The target was the cytochrome c-type biogenesis protein of *Citrobacter freundii*, of which the sequence shown may be a single domain. The binder was a nanobody, and residues are numbered sequentially along each chain.

Target sequence: MQGQPLLLSPQVPGDKIVSQAVIRHMLQKAIDRKSFELMAQPIVSTMLVVQPIVSTTGLTRYHEILIRIKMVDGKLIFPDTILPVAREAGLLPALDITVIEQTFRFIQSRQKSDPNSHFSINLTPDSLNKIDFLDNVFTLFRKYSIAPKRIIFEVIESDIIDNANVTDVLRALRKAGSKIAIDDFGSGASSYSRLRTLDADILKN

Starting nanobody sequence: QVQLQESGGGLVQAGGSLRLSCAASGSITDDNIMTWYRQAPGKQREWVATMLTERLLLYASSVEGRFTLSRDNAKNTVYLQMNSLKPEDTAVYYCNLTEGFKHYWGQGTQVTVSS

Predicted starting complex, target first:
């Protein structure tokens, strides 16, 4: 049976202008409250994964965690607008940790009803370059008792170019039990040799 | 409040070995994450190795195969065995204990590898 269409990016009317100051304020508020309006969407893309026979019977589900800002008029602001503002304001490391923590709370709250789902979380190079990022992520795994194998960490291919520290952090997450996905693979920036040293589990277009 | 003391640094010729120690003032448990960092002159501090558990040890690519973590629970001490040292390993080495989101740092120990 053919699955649903690939979930690459949400379709958004992109012409509306939202002040960077408003976006920065809402990001800081969400970070302070440790609460975003996160959306977990099933992944419909095909991935090459080593799977037990049991997982092919529909027991394993995959979700991508997507950040949104919901305005008072109900309009949604999407990552293409959010991430540049967060980067300029220096908020990306705190944002990424907040998303990870909220995701882990969600997984923990659903452990009985959904013990086998996997969750994909996007990471920025800004976070991966923070000296304490790896330790903070491992602390979150322990705080919420999340098995690392349930988490797929996604990075964009261009973000890992010429950045050995990013590669080392991603490999550490993988060795701890998580999977690594490279998004926008083949966008033209990465050498294949850097991807081999990362030993990525999933390549996405 | 946990205090950390690094020791074991010094001057060694390339190809030599050193063992660094990080002694904690309190008990180290599997809830603690012990990490070694290093900082060479003029460079940013970089990650070297992390002990998540006694059996889950993570290493930066620049040191994997040469450096080995171990722990002595009776002494509340983590060790970094550094073999096949290179001049590029010259740095101040810091240990870090992470408990929750609190980070405790030692004052560092100098390792100098002469060519």
């Amino acid at each position: 049976m053919q699955g649903q269409p690939l979930l690459l990016s949400p379709q958004v009317p992109g012409d509306k202008i939202v002040s960077q100051a408003v976006i920065r304020h809402m990001l800081q508020k969400a970070i302070d409250r440790k609460s975003f309006e996160l959306m977990a969407q099933p992944i419909v893309s095909t991935m090459l994964v080593v799977q037990p026979i049991v997982s092919t019977t529909g027991l394993t589900r995959y979700h991508e965690i997507l950040i949104r800002i919901k305005m008072v008029d109900g309009k949604l602001i999407f990552p293409d607008t959010i991430l540049p503002v967060a980067r300029e304001a220096g908020l990306l490391p705190a944002l990424d940790i907040t998303v990870i923590e909220q995701t882990f709370r969600f997984i923990q709250s659903r452990q009985k009803s959904d013990p086998n789902s996997h969750f994909s979380i996007n990471l920025t190079p800004d976070s991966l370059n923070k000296i304490d990022f790896l330790d903070n992520v491992f602390t979150l795994f322990r705080k919420y008792s999340i098995a690392p194998k349930r988490i797929i960490f996604e990075v964009i291919e261009s973000d890992i170019i010429d950045n050995a520290n990013v590669t080392d952090v991603l490999r550490a997450l993988r060795k701890a039990g998580s999977k690594i996905a490279i998004d926008d693979f083949g966008s033209g920036a990465s050498s294949y040799s850097r991807l081999r040293t990362l030993d990525a589990d999933i390549l996405k277009n | 409040q946990v205090q950390l003391q690094e020791s074991g640094g010094g001057l060694v010729q390339a190809g030599g070995s050193l063992r660094l120690s990080c002694a904690a003032s309190g008990s180290i448990t599997d809830d603690n994450i012990m990490t070694w960092y290093r900082q060479a002159p003029g460079k940013q501090r970089e990650w070297v190795a992390t002990m998540l558990t006694e059996r889950l040890l993570l290493y930066a690519s620049s040191v994997e195969g040469r450096f080995t973590l171990s722990r002595d629970n009776a002494k509340n001490t983590v060790y970094l065995q550094m073999n096949s040292l290179k001049p590029e390993d010259t740095a101040v080495y810091y240990c870090n204990l992470t408990e929750g989101f609190k980070h405790y740092w030692g004052q560092g120990t100098q390792v100098t590898v002469s060519s």

Both the structures and the effects of the mutations described here were computed, the effects from interface scores, and none was measured by experiment.

### L57H/E99I

The first variant changed the starting nanobody at two places: Leu57 in CDR2 became histidine, and Glu99 in CDR3 became isoleucine. Neither original side chain had a steady contact with the target. Flagging L57H/E99I: it was probably a tighter binder than the starting design, by prediction, and it became the running best. Neither His57 nor Ile99 gained a steady contact of its own. The only new contact was made by the binder's Ile33, which now also packed against the target's Arg142. The contacts do not explain the improvement.

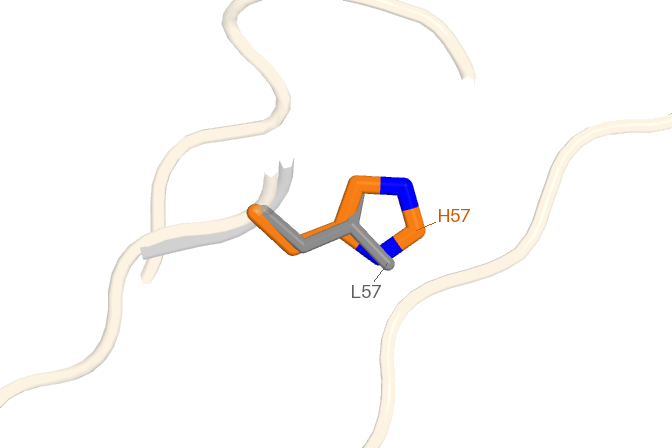
Close-up of L57H, with the old side chain in gray and the new one in orange; no target residue (blue) lies close enough to be drawn. Only one of the repeated predictions is pictured each time, with dashes for its possible hydrogen bonds; the text counts only contacts that most of the models share.

### F101L

Phe101, in CDR3, lay against the target's Thr139, Leu140 and Lys143. The mutation replaced its aromatic ring with the smaller, aliphatic side chain of leucine. Where F101L was made, the binder's predicted affinity climbed, and the mutation was carried forward. Leu101 kept Leu140 and exchanged the other two partners for Ile97 and Asn136. Elsewhere in the binder, Ile33 reached Thr139, Thr35 packed against Asp135, and Leu52 met Ala176. Simultaneous hydrophobic contact with Ile97 and Leu140 probably favored leucine.

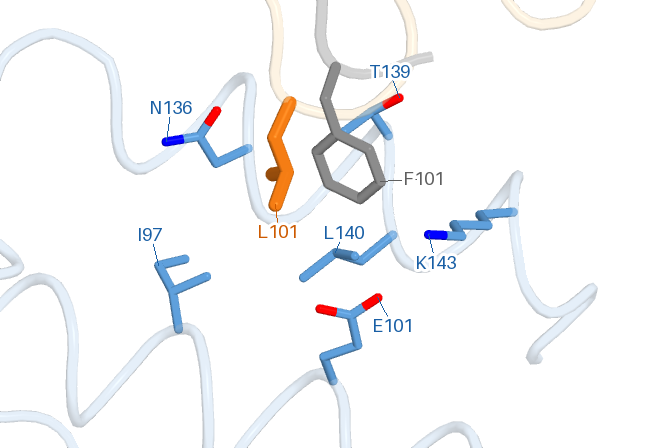
Close-up of F101L, with the target's Ile97, Glu101, Asn136, Thr139, Leu140 and Lys143.

### I99E/H103K

Both mutations fell in CDR3. Ile99 only grazed the target's Thr139, whereas His103 packed against Asp132 and Asp135 and hydrogen-bonded to Asn136. The I99E/H103K variant was expected to bind the target about as well as the running best, which was therefore left unchanged. Glu99 had no steady contact. Lys103 kept the hydrogen bond to Asn136 but lost the packing on both aspartates. The binder's Leu52 also lost Ala176, Glu64 its salt bridge with Lys175, and Thr98 its packing on Asp135. A positive charge near the target's acidic Asp132 and Asp135 may have offset some of these losses.

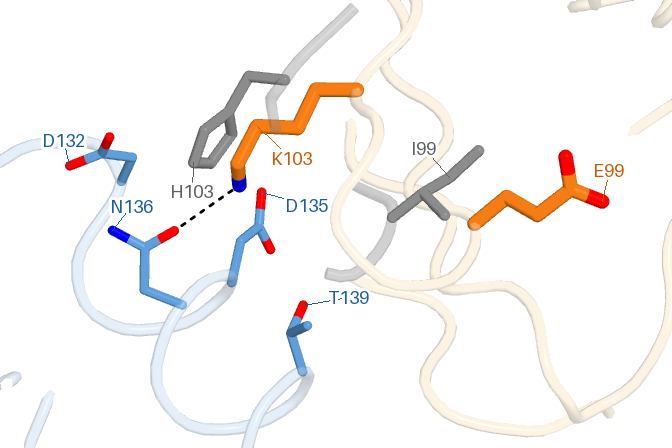
Close-up of I99E/H103K, with the target's Asp132, Asp135, Asn136 and Thr139.

### T98R/L101R

Two CDR3 residues became arginine. Thr98 had packed against the target's Asp135 and Thr139, and Leu101 against Ile97, Asn136 and Leu140. The takeaway for T98R/L101R was that binding deteriorated sharply in the prediction, and the variant was dropped. Arg98 in fact looked well placed: it kept its packing, formed a salt bridge with Asp135 and hydrogen-bonded to Asn136 and Thr139. Arg101, by contrast, lost its predecessor's packing and sat close to the target's Lys34. The binder's Thr35 lost both its hydrogen bond to Asp135 and its packing there, and Ile33 lost Thr139. The likeliest reason is the like charge near Lys34 in place of a hydrophobic contact, although the two mutations were not separated.

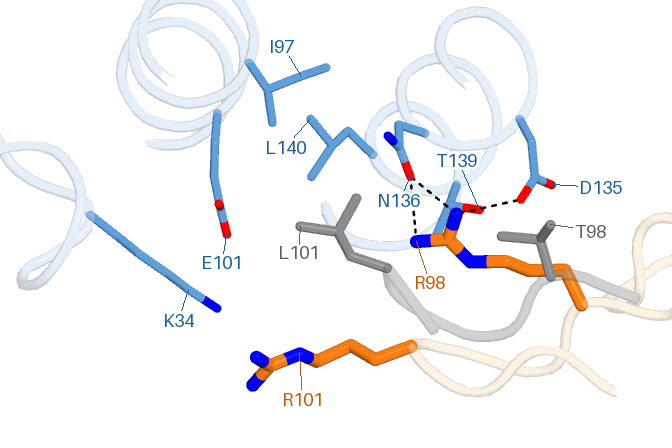
Close-up of T98R/L101R, with the target's Lys34, Ile97, Glu101, Asp135, Asn136, Thr139 and Leu140.

### T50F/H103Y

This variant put an aromatic residue at each of two positions. Thr50, in CDR2, packed against the target's Phe138; His103, in CDR3, packed against Asp132 and Asp135 and hydrogen-bonded to Asn136. The predicted grip of the T50F/H103Y variant was much looser than before, and the running best stood. The modelled complex was too uncertain for the contacts of Phe50 or Tyr103 to be read, so no cause could be assigned to either mutation.

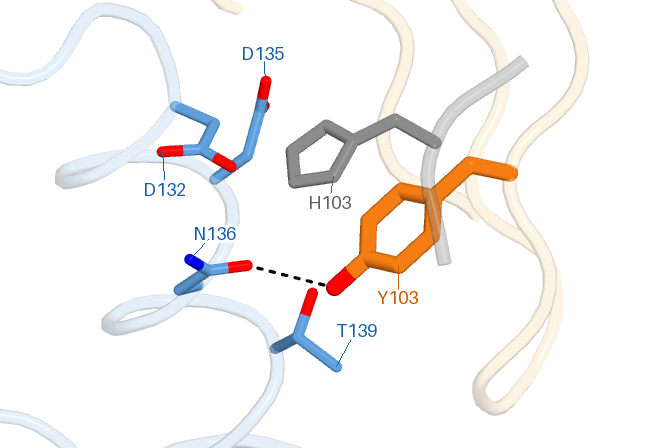
Close-up of H103Y, with the target's Asp132, Asp135, Asn136 and Thr139.

### D30S/T35I

Both mutations lay in CDR1. Asp30 hydrogen-bonded to the target's Arg142 through its backbone, and Thr35 both hydrogen-bonded to and packed against Asp135. When it came to D30S/T35I, binding to the target was predicted to get far worse, and neither mutation was kept. Ser30 retained the backbone hydrogen bond, and the binder's Asp31 added another to Arg142. Ile35 still packed against Asp135 but lost the hydrogen bond, while Ile33 lost Thr139. A hydrophobic side chain set against a charged aspartate is a plausible cause, though a contribution from D30S cannot be excluded.

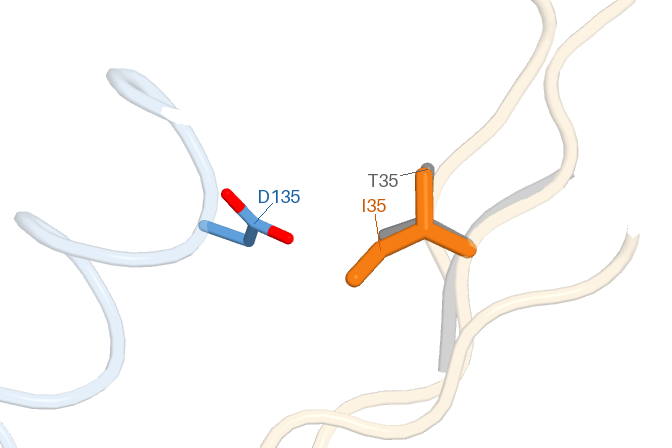
Close-up of T35I, with the target's Asp135.

### L56I/L101I

Each mutation exchanged leucine for its isomer isoleucine. Leu56, in CDR2, grazed the target's Lys175 and Ala176; Leu101, in CDR3, packed against Ile97, Asn136 and Leu140. Flagging L56I/L101I: by prediction it was probably a much looser binder than the running best, and it was discarded. Ile56 touched only Lys175, and lightly. Ile101 lost all three of its predecessor's partners and merely brushed Thr139 and Lys143. The binder's Ile33 lost Thr139, and Thr98 lost both Asp135 and Thr139. The missing hydrophobic contact at position 101 probably mattered most, as Leu56 had contributed little.

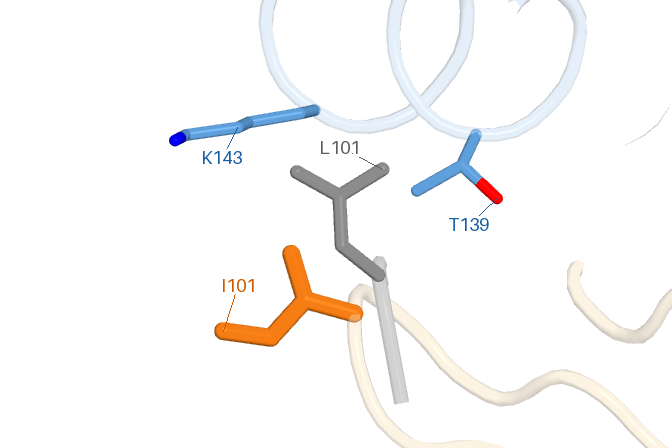
Close-up of L101I, with the old binder laid onto the new pose and the target's Thr139 and Lys143 shown.

### T53N/L101F

Thr53, in CDR2, touched the target's Arg142 only lightly. Leu101 was returned to the phenylalanine of the starting design. Where T53N/L101F was made, the predicted affinity slipped, and the running best was retained. Asn53 touched Arg142 as lightly as threonine had. Phe101 packed against Asn136, Thr139 and Leu140 but no longer met Ile97. The binder's Asp31 gained a backbone hydrogen bond to Arg142, while Ile33 lost Thr139, Thr35 its packing on Asp135, and Leu52 Ala176. Loss of the hydrophobic contact with Ile97 is the likely reason, in keeping with F101L.

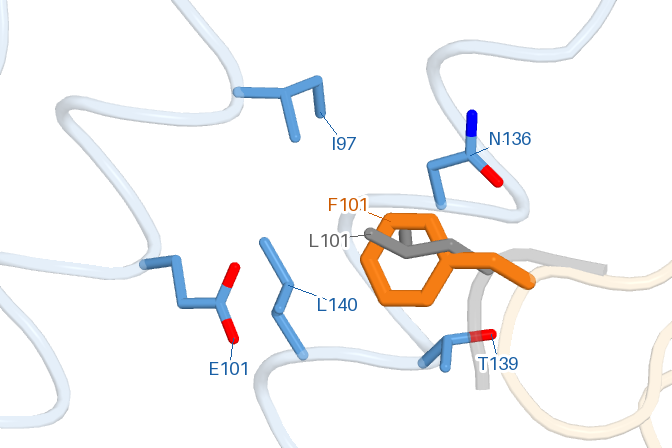
Close-up of L101F, with the target's Ile97, Glu101, Asn136, Thr139 and Leu140.

### I33F/L56F

Here two aliphatic residues became phenylalanine. Ile33, in CDR1, packed against the target's Phe138, Thr139 and Arg142; Leu56, in CDR2, grazed Lys175 and Ala176. The I33F/L56F variant was expected to bind the target less tightly than the running best, and it was not carried forward. Phe33 kept Phe138 and Thr139 but exchanged Arg142 for Asp135, and Phe56 packed against Ala176. Around them, the binder's Thr50 lost Phe138, Leu52 lost Ala176, and Thr98 lost Thr139. The larger rings may have gained their contacts at their neighbors' expense.

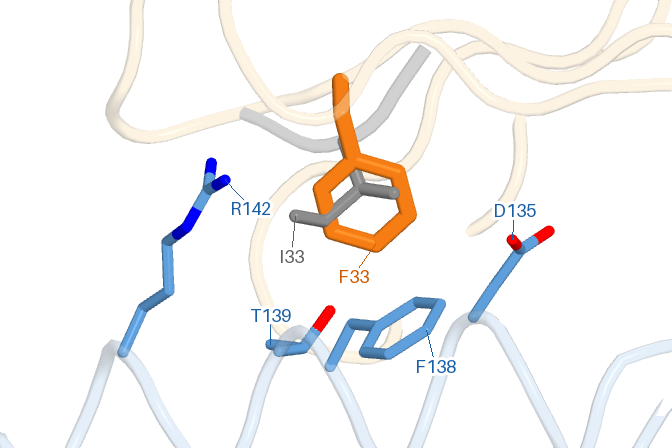
Close-up of I33F, with the target's Asp135, Phe138, Thr139 and Arg142.

### N96G/L101R

Asn96, in CDR3, barely reached the target's Asp135, and Leu101 held its hydrophobic place against Ile97, Asn136 and Leu140. The takeaway for N96G/L101R was that binding deteriorated in the prediction, so the running best stayed as it was. Gly96 had no steady contact. Arg101 packed against the target's Lys34 and also lay near Lys143, and its predecessor's three partners were lost. Ile33 lost Thr139, and Leu52 lost Ala176. Like charges at position 101 again offer the simplest explanation.

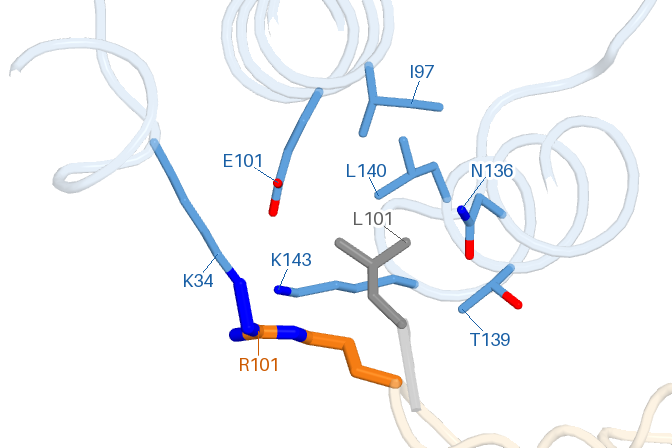
Close-up of L101R, with the target's Lys34, Ile97, Glu101, Asn136, Thr139, Leu140 and Lys143.

### N32A/T98N

Asn32, in CDR1, grazed the target's Arg142, and Thr98, in CDR3, packed against Asp135 and Thr139. The predicted grip of the N32A/T98N variant was tighter than before, and it became the new running best. Ala32 hydrogen-bonded to Arg142 through its backbone. Asn98 kept the packing and added hydrogen bonds to Asp135, including that residue's backbone, and to Asn136, with a further one from its own backbone to Thr139. In exchange, the binder's Thr35 lost both contacts with Asp135, and His103 lost its packing there. The polar side chain of Asn98 suits these partners and may have helped, but its effect was not isolated from that of N32A.

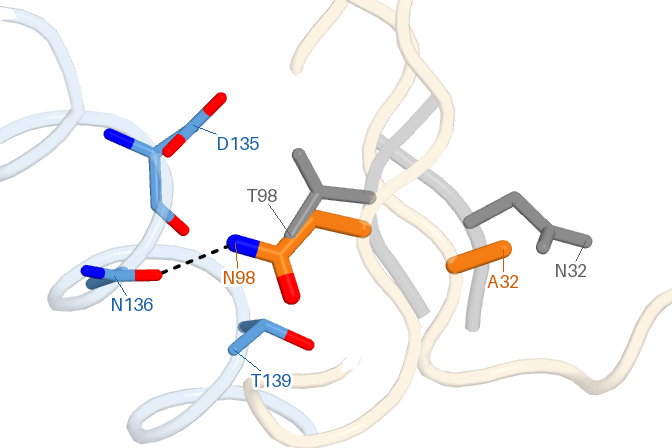
Close-up of N32A/T98N, with the target's Asp135, Asn136 and Thr139.

### D31W/L58Y

Asp31, in CDR1, hydrogen-bonded to the target's Thr139 through its backbone and packed against Arg142. Leu58, in CDR2, packed against Phe138, Ala172 and Lys175. When it came to D31W/L58Y, predicted binding stayed about where it was, and the running best was kept. Trp31 packed against Arg142 and Lys143 but lost the backbone hydrogen bond; Tyr58 kept all its predecessor's partners and added Ala176. The binder's Thr35 regained its hydrogen bond to Asp135, and Leu52 exchanged Ala176 for Arg142. Ile33 lost Arg142, and Asn98 lost its packing on Asp135. Gains and losses appear to have balanced.

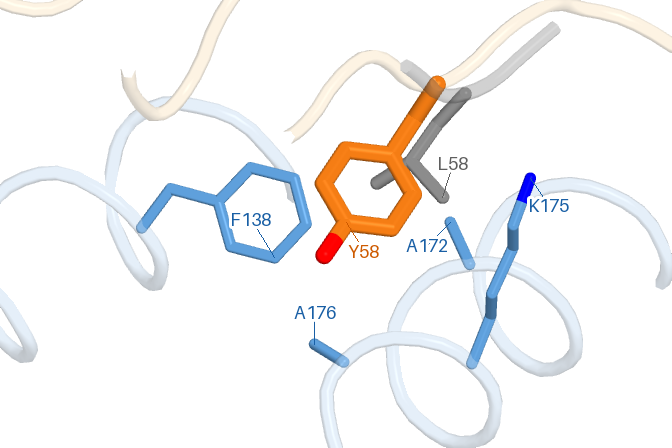
Close-up of L58Y, with the target's Phe138, Ala172, Lys175 and Ala176.

### T50Y/L52M

Both mutations were in CDR2. Thr50 packed against the target's Phe138; Leu52 packed against Phe138 and Ala176 and hydrogen-bonded to Arg142 through its backbone. Flagging T50Y/L52M: it was probably a looser binder than the running best, by prediction, and it was set aside. Tyr50 added Asp135 to Phe138, but Met52 kept only Phe138. The binder's His103 regained Asp135, whereas Ile33 lost Phe138 and Asn98 lost its hydrogen bonds to Asp135's backbone and to Thr139. The new contacts probably did not repay those lost, though neither mutation can be blamed alone.

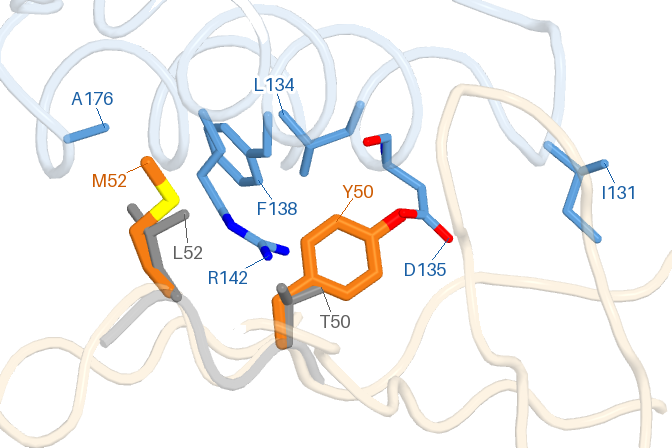
Close-up of T50Y/L52M, with the target's Ile131, Leu134, Asp135, Phe138, Arg142 and Ala176.

### N98P

This mutation tested position 98 alone, replacing the hydrogen-bonding Asn98 with proline. Where N98P was made, the predicted affinity was roughly preserved, and the running best did not change. Pro98 packed against the target's Asp135 and Thr139 but made none of asparagine's hydrogen bonds. The binder's Thr35 regained its hydrogen bond and packing on Asp135, and Asp31 gained a backbone hydrogen bond to Arg142 as Asp30 lost its own. Leu101 lost Thr139. The restored polar contact from Thr35 may have compensated for those lost at position 98.

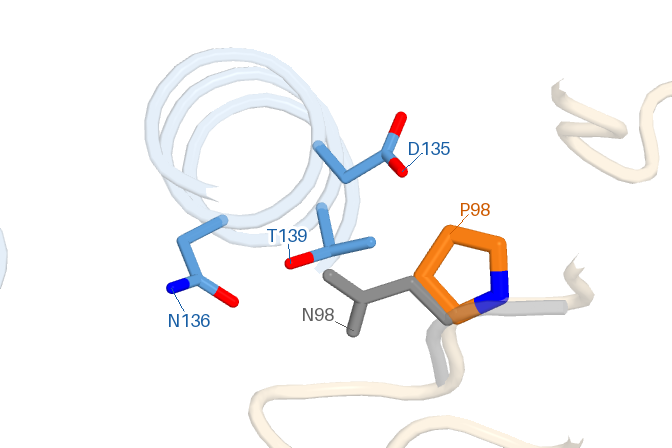
Close-up of N98P, with the target's Asp135, Asn136 and Thr139.

### L58F

Leu58, packed against the target's Phe138, Ala172 and Lys175, was replaced by phenylalanine. The L58F variant was expected to bind the target about as well as the running best, and it was not carried forward. Phe58 kept all three partners and added Ala176. Leu52 exchanged Ala176 for Arg142, Ile33 lost Arg142, and Asn98 lost one hydrogen bond, to Asp135. The larger hydrophobic surface was probably offset by these losses.

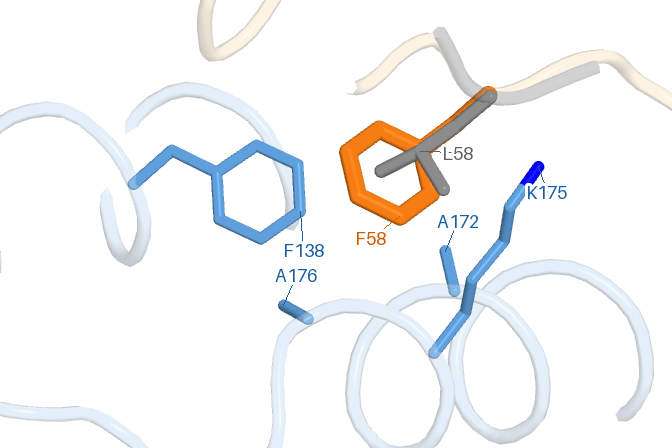
Close-up of L58F, with the target's Phe138, Ala172, Lys175 and Ala176.

### The best design and what the target favors

The best design overall was the N32A/T98N variant, which also carried L57H, E99I and F101L. It was predicted to bind far better than the starting nanobody.

Final nanobody sequence: QVQLQESGGGLVQAGGSLRLSCAASGSITDDAIMTWYRQAPGKQREWVATMLTERLHLYASSVEGRFTLSRDNAKNTVYLQMNSLKPEDTAVYYCNLNIGLKHYWGQGTQVTVSS

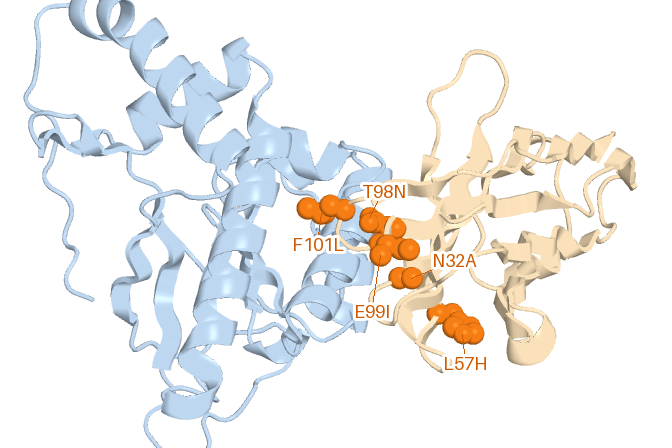
The whole final complex, with the target in pale blue, the binder in pale orange and the side chains that differ from the start as orange spheres.

The predictions favored a binder with a hydrophobic core and polar contacts around it. Position 101 gave the most consistent lesson: leucine, reaching the target's Ile97 and Leu140, was preferred. Phenylalanine was worse, and isoleucine and arginine also fared badly, though in paired variants. A positive charge there, near Lys34, is best avoided.

Position 58 needed a sizeable hydrophobic or aromatic side chain against Phe138, Ala172 and Lys175; leucine and phenylalanine were about equal, and tyrosine appeared to be tolerated. Ile33 and Leu52 also covered Phe138, and the paired variants that altered them lost ground. At position 50, the small threonine was safer than an aromatic residue, though this too was seen only in pairs.

Near Asp135, polar side chains were favored. Threonine at position 35 looked preferable to isoleucine, while position 98 accepted asparagine or proline. His103 offered a hydrogen bond to Asn136, which lysine could also make. In CDR1, backbone hydrogen bonds to Arg142 recurred, even when side chains changed.

Several framework contacts were never varied: Tyr37 with Ile131 and Asp135, Trp47 with Leu134 and Asp168, Ser61 with Asp168, and Glu64 in salt bridges with Arg171 and Lys175. They suit their partners chemically and are reasonable to keep, but their importance remains untested even by prediction.